A loop proline stands out in this site on the target, a PqqD family protein from Actinomadura. The starting design, a 93-residue minibinder, surrounds it with side chains from two helices.

Target sequence: MTTKYSIARYRAEARREPFAVELDSGDTLAILPPKSASVLELDPSLSTAEVLKRLAGDSYQALVDAVGDEDASVLVAVMKDMQKHFGLGG

Starting binder: MTPEEKERALVAALEAKLNDLDMQINIRRKIKERGGPGLGRPFQRELERFERSAERVIREQRRRARRLSPANRRRIERQIDDIERRLKRLVNG

Backbone model:
């Protein structure tokens, strides 16, 4: 009875939409869900930037470019919402 | 930067770090709850390594929080204490 489960089934059940951030330009930055390997590499000693890089993946630089000149509270808010959207928060 | 701006920046940095720790604890808690007996000793060793690293980081955040005004310090310290309780439950519970 234990052979019914497959990675494909879990993949389908876990699917999440990209995290979409509307930029000042009017464009949308769509951040894909992080891969399991990236999440498993998270460690308490990582800097906030290192954590963000693993969560945002290929979108990291675009996100940094978008909010880098904003107050730090903006980045904190974005990170909180992103983590929640991906089902990684409490 | 004004003193008020410096304090706001420190609060934001502390909250970001605490949020990162909370996320990492929750990830492992969900794995533990869903994995059950199949995870075994390698997972428990990983949790213990994680706890040691997290405790070091928590001590660092407590040191940083001492520079805050009394009201902000109490608020941040309560968040740190909550995270530490959840960390202990994760590893020992």
């Amino acid at each position: 009875m234990t052979t019914k489960y497959s990675i494909a089934r879990y993949r389908a059940e876990a699917r999440r939409e990209p995290f979409a951030v509307e930029l000042d330009s009017g464009d949308t930055l769509a951040i894909l869900p992080p891969k399991s390997a990236s999440v498993l590499e998270l460690d308490p000693s990582l800097s906030t930037a290192e954590v963000l890089k693993r969560l945002a993946g290929d979108s990291y630089q675009a996100l940094v470019d978008a909010v880098g000149d904003e107050d730090a509270s903006v980045l904190v808010a974005v990170m909180k919402d992103m983590q929640k959207h991906f089902g990684l928060g409490g | 930067m004004t003193p008020e701006e410096k304090e706001r920046a420190l609060v934001a940095a502390l909250e970001a770090k605490l949020n990162d720790l909370d996320m990492q604890i929750n990830i492992r808690r969900k794995i533990k709850e869903r994995g059950g007996p199949g995870l075994g000793r390698p997972f428990q060793r990983e949790l213990e390594r994680f706890e040691r690293s997290a405790e070091r980081v928590i001590r660092e955040q407590r040191r940083r929080a001492r520079r805050l005004s009394p009201a902000n310090r109490r608020r941040i310290e309560r968040q740190i204490d909550d995270i530490e309780r959840r960390l202990k439950r994760l590893v020992n519970g």

That proline is target P44. Binder helix 2 rests against it, while helix 1 also runs across the neighboring target helices and the glycine-rich tail. All structures here are computed rather than measured, so every effect on binding is a prediction. Edited positions always belong to the binder, and each round starts from the running best.

Round 1 is D to E at position 20, and the predicted binding call is improved relative to the running best. D20 touches target V51. E20 keeps that contact and also reaches target T48, making a hydrogen bond. The extra methylene probably brings the carboxylate within range. Binder K17 loses its hydrogen bond to the target P44 backbone, and binder N19 leaves target K80. E20 carries forward.

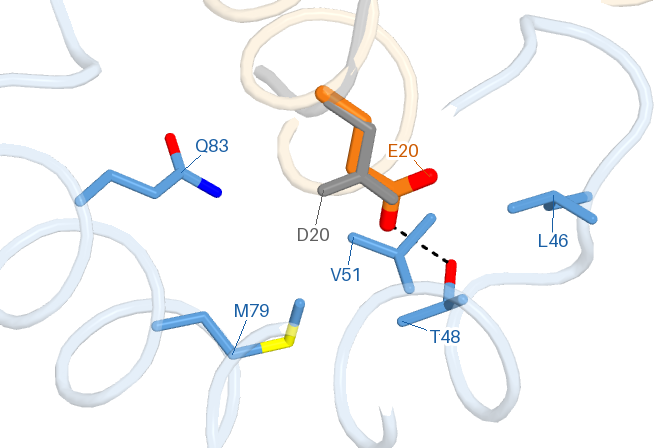
D to E at position 20, with the old side chain gray, the new one orange, and target L46, T48, V51, M79 and Q83 blue. Throughout, dashed lines are the polar contacts of just the one model drawn; the discussion ignores those that don't recur across predictions.

Round 2 pairs A to I at position 12 with I to L at position 27. The predicted outcome, against the running best, is a loss. Residue 12 shifts from target A72 to S73 and V76, and binder A16 also meets V76. Residue 27 keeps target V39 but gives up L88. This round cannot separate the edits, and both are dropped.

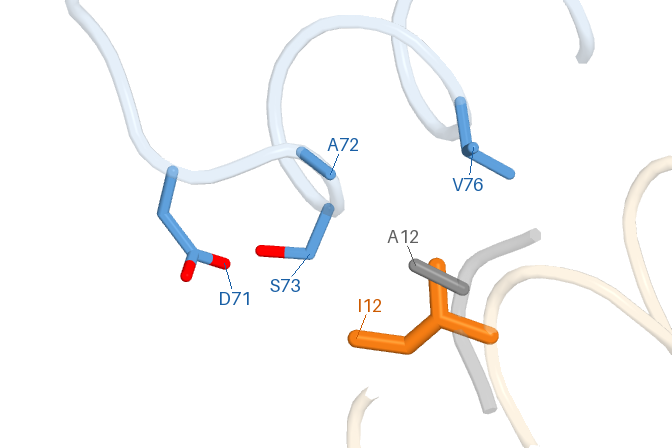
A to I at position 12, beside target D71, A72, S73 and V76.

In round 3, with K to Q at position 17 and M to F at position 23, predicted recognition of the target is far poorer than in the running best. K17 hydrogen-bonds to the target L46 backbone, and M23 lies among target L42, L55, Q83 and L88. The variant cannot be placed reliably, so its contacts are unknown. A rigid ring may fit badly, or the lysine may be missed. Neither edit stays.

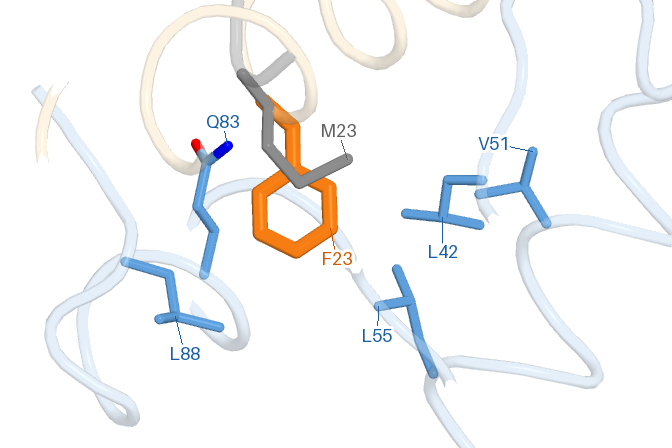
M to F at position 23, with target L42, V51, L55, Q83 and L88.

Round 4 is I in place of E at position 20, which I read as a large loss for predicted binding. Isoleucine still touches target T48 and V51 and adds M79, but cannot hydrogen-bond to T48. Binder K17 regains its bond to the target P44 backbone, while binder Q24 slips off target D43 and P44. Nonpolar contact apparently does not replace the polar one, so E20 stays.

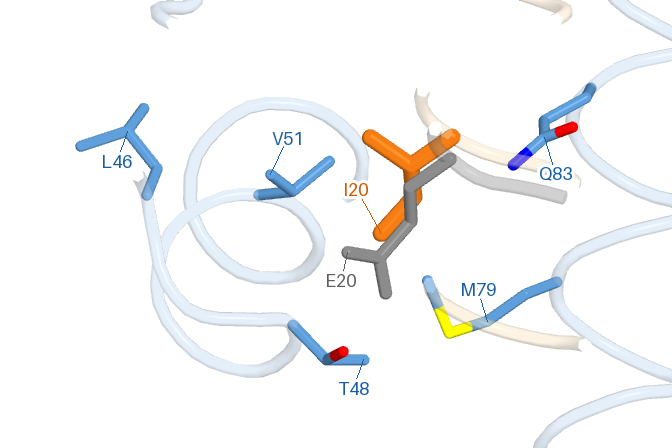
E to I at position 20, near target T48, V51 and M79.

Round 5 tries V to I at position 57; modelled binding holds steady. Both side chains touch target P44, and the added carbon finds no new partner. V57 is retained.

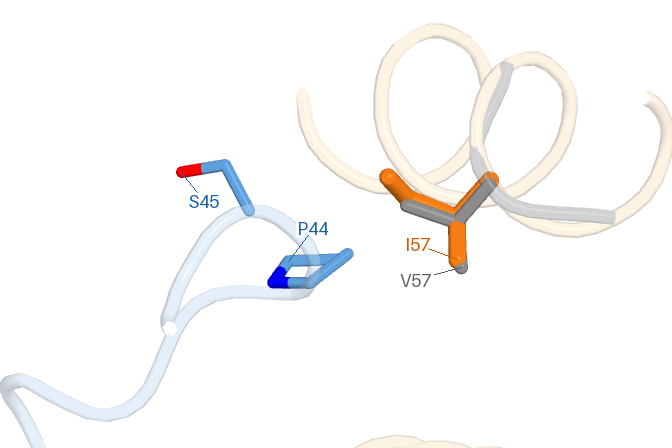
V to I at position 57, beside target P44 and S45.

Round 6 is E to R at position 20, and the predicted binding call is greatly weakened relative to the running best. No dependable arrangement of the complex emerges. Arginine is longer and oppositely charged, and plausibly cannot settle against target T48 and V51 as glutamate does. The edit is discarded.

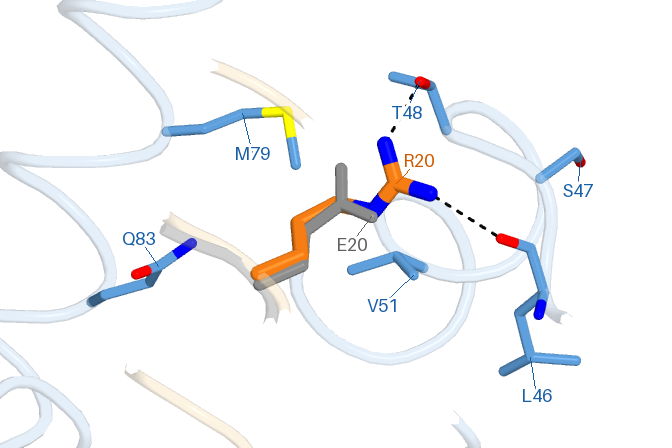
E to R at position 20, with target S47, T48, V51 and M79.

For round 7, A to G at position 12, the computed outcome against the running best is a wash. Alanine rests on target A72, whereas glycine only grazes A72 and V76. Binder N19 picks up target K80 and a hydrogen bond to Q83, and binder E20 reaches target M79, but binder D22 loses its bond to the target G90 backbone. These shifts may cancel. A12 stays.

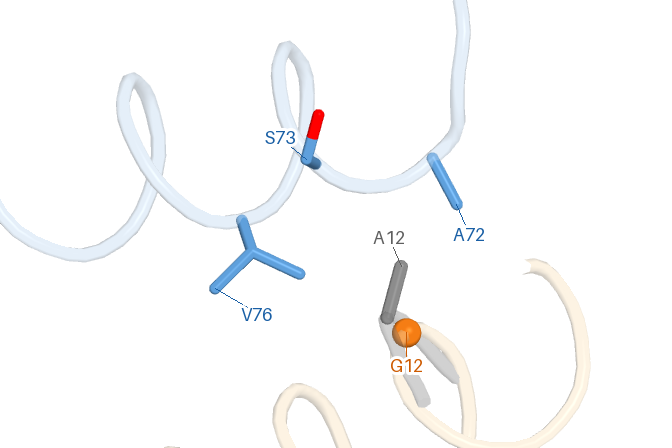
A to G at position 12, facing target A72, S73 and V76.

In round 8, with S to A at position 53, predicted recognition is about equal to that of the running best. Either residue touches target P44, suggesting that the serine hydroxyl contributes little. The edit is not kept.

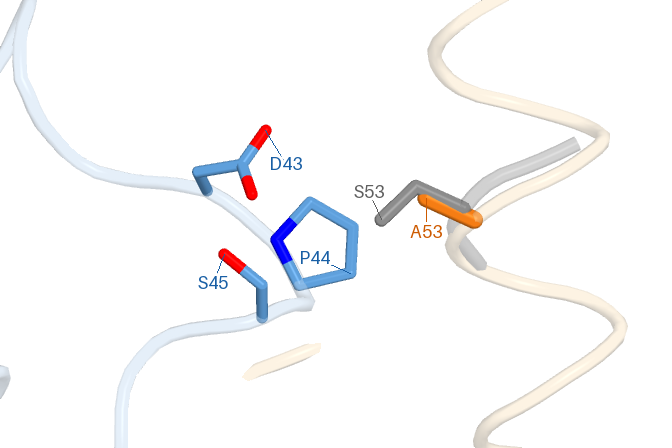
S to A at position 53, near target D43, P44 and S45.

Round 9 is A to N at position 54, and as I see it, this is a loss for predicted binding. Both residues contact target P44, and binder K17 regains its bond to that proline's backbone, so the contacts do not explain the drop. Perhaps a larger, polar amide sits poorly against the nonpolar ring. A54 remains.

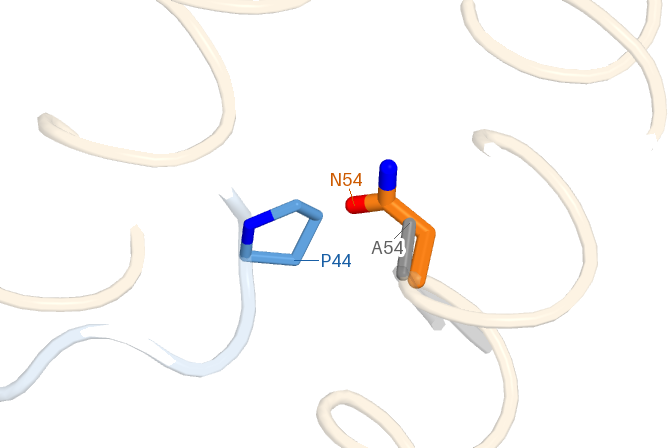
A to N at position 54, next to target P44.

Round 10 tries Q to M at position 24; modelled binding rises. Methionine lies against the same target residues as glutamine, L42, D43 and P44, and binder N26 gains contact with target G89. The starting design's hydrogen bond from Q24 to the target D43 backbone is already absent in the running best, so a nonpolar chain of similar length probably suits the leucine and proline better. M24 carries forward with E20.

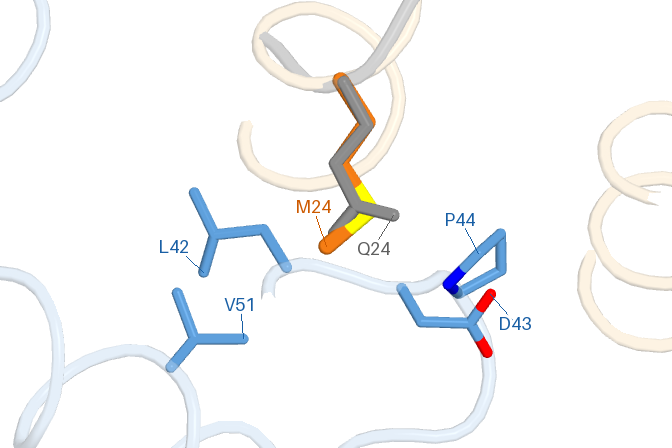
Q to M at position 24, among target L42, D43, P44 and V51.

Round 11 combines L to A at position 18 with S to I at position 53, and the predicted binding call is improved relative to the running best. Residue 18 has no lasting target contact in either form. I53 keeps target P44 and extends to S45. Elsewhere, binder R8 gains a salt bridge with target D71 and binder N26 meets target G90, though binder E46 comes near the like-charged target D43. Fuller coverage of the loop is a plausible cause, but neither edit is tested alone. Both carry forward.

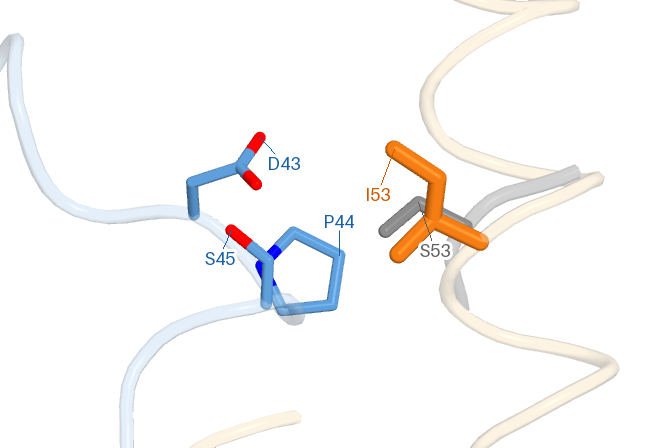
S to I at position 53, beside target D43, P44 and S45.

For round 12, A to K at position 12, the predicted outcome against the running best is a loss. Lysine trades target A72 for S73, and binder N19 loses target K80. Isoleucine makes a similar shift in round 2, while glycine is tolerated, which suggests limited room here. A12 stays.

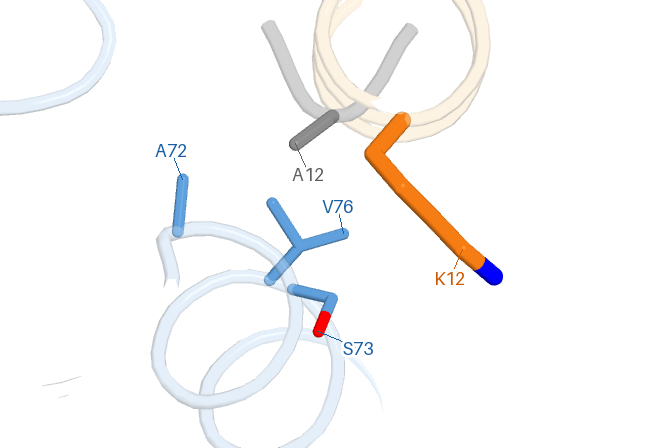
A to K at position 12, with target A72, S73 and V76.

In round 13, with N to F at position 19, computed recognition is poorer than in the running best. The ring keeps asparagine's contact with target K80 and adds V76, but binder I27 loses target L88. The bulk may nudge helix 1 away from the target's tail. N19 is retained.

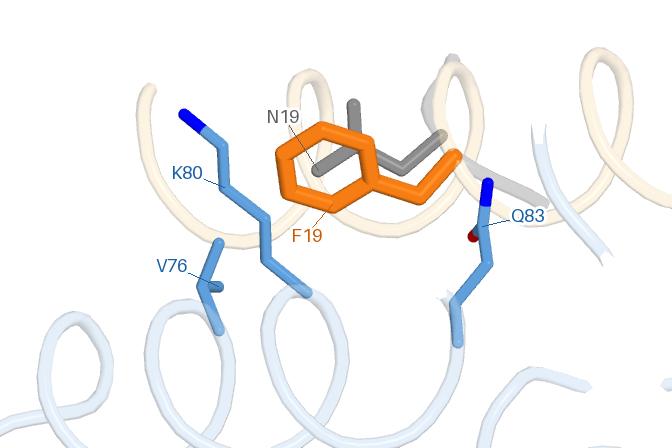
N to F at position 19, near target V76, K80 and Q83.

Round 14, A to L at position 16, looks to me like a non-event for predicted binding. Alanine touches target V76, and leucine adds L75 and M79. Meanwhile binder N19 leaves target K80, and binder N26 no longer rests against target G89 and G90, possibly offsetting the gain. A16 stays.

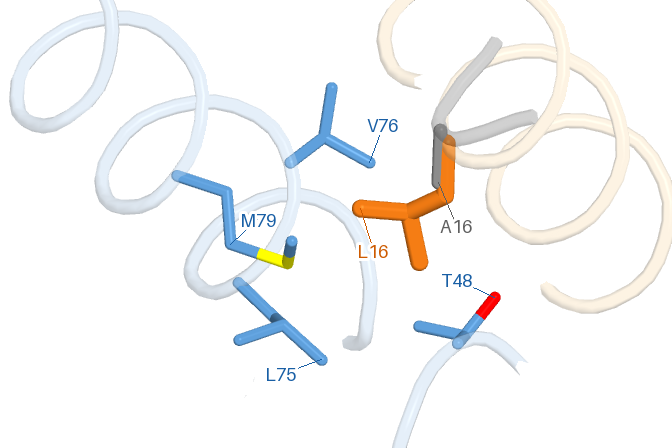
A to L at position 16, among target T48, L75, V76 and M79.

Round 15 tries I to L at position 27; modelled binding holds steady. As in round 2, leucine keeps target V39 and loses L88. That points to the position 12 edit as the likelier cause of the earlier loss, although the surrounding design now differs. I27 remains.

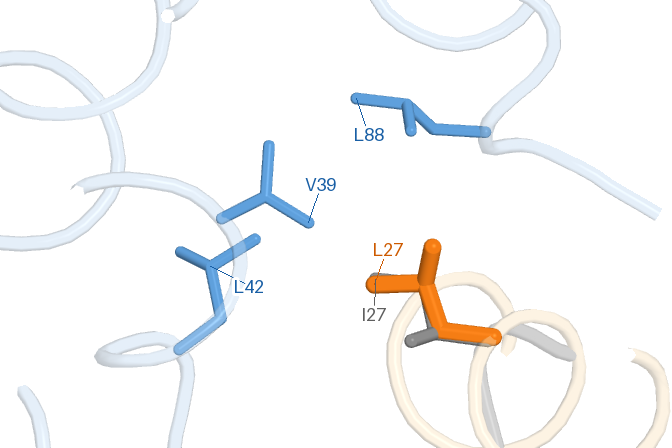
I to L at position 27, with target V39, L42 and L88.

Round 16 combines K to L at position 17 with M to Q at position 23, and the predicted binding call is greatly weakened relative to the running best. The variant has no trustworthy placement on the target. Leucine cannot make lysine's hydrogen bond to the target L46 backbone, and glutamine brings a polar amide where methionine meets target L42, Q83 and L88. Either could be responsible, and both are dropped.

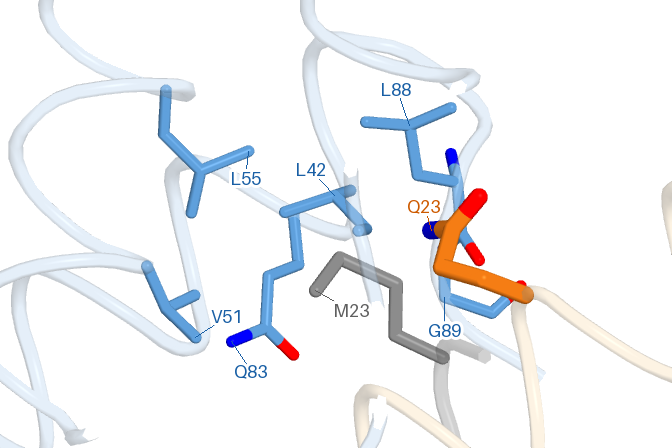
M to Q at position 23, laid onto the earlier design's pose, with target L42, L55, Q83 and L88.

For round 17, K to T at position 30, the predicted outcome against the running best is a wash. Lysine hydrogen-bonds to the target G87 backbone, while the shorter threonine makes no persistent contact. That bond seems to be worth little, perhaps because water competes for it. K30 stays.

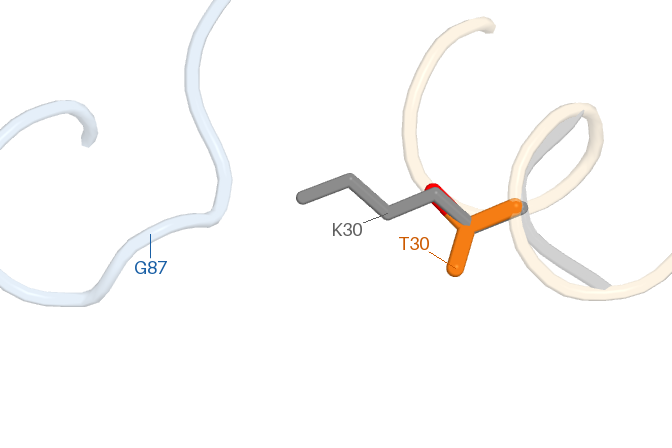
K to T at position 30, near target G87.

The overall best is the round 11 design, predicted to bind far better than the start. It carries L to A at position 18, D to E at position 20, Q to M at position 24 and S to I at position 53.

Final binder: MTPEEKERALVAALEAKANELDMMINIRRKIKERGGPGLGRPFQRELERFERIAERVIREQRRRARRLSPANRRRIERQIDDIERRLKRLVNG

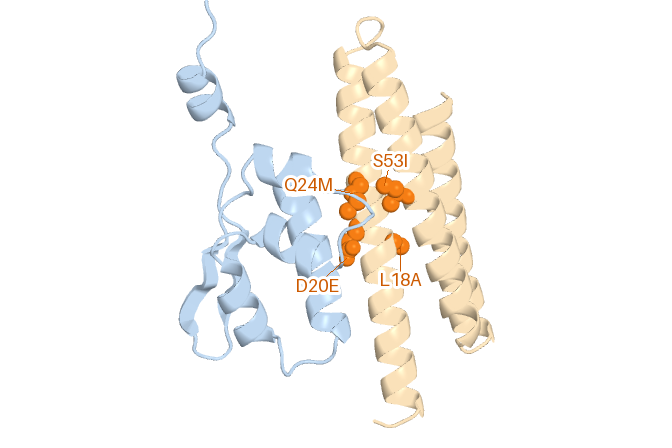
The whole final complex, with the target pale blue, the binder pale orange, and side chains that differ from the start as orange spheres.

The predictions favor a largely nonpolar cradle around target P44, built from binder L21, M24, F50, I53, A54 and V57. Methionine is preferred to glutamine at 24, and alanine to asparagine at 54, while the support for I53 comes only together with A18. Position 20 favors glutamate, which has the reach to hydrogen-bond to target T48. Binder K17, bonded to the target L46 backbone, and M23, against target L42 and L88, are best kept together, since their separate roles are untested. Salt bridges from binder R8 to target D71 and binder R49 to target D43 also appear in the final model, though no edit probes them.

The predictions disfavor isoleucine or arginine at 20, a large side chain at 12, and phenylalanine at 19. Positions 16, 27, 30 and 57 tolerate the single edits tried without gaining from them. Added contact alone does not ensure better predicted binding: this target appears to want nonpolar side chains around its proline, a well-placed carboxylate at its T48, and a small residue facing its A72.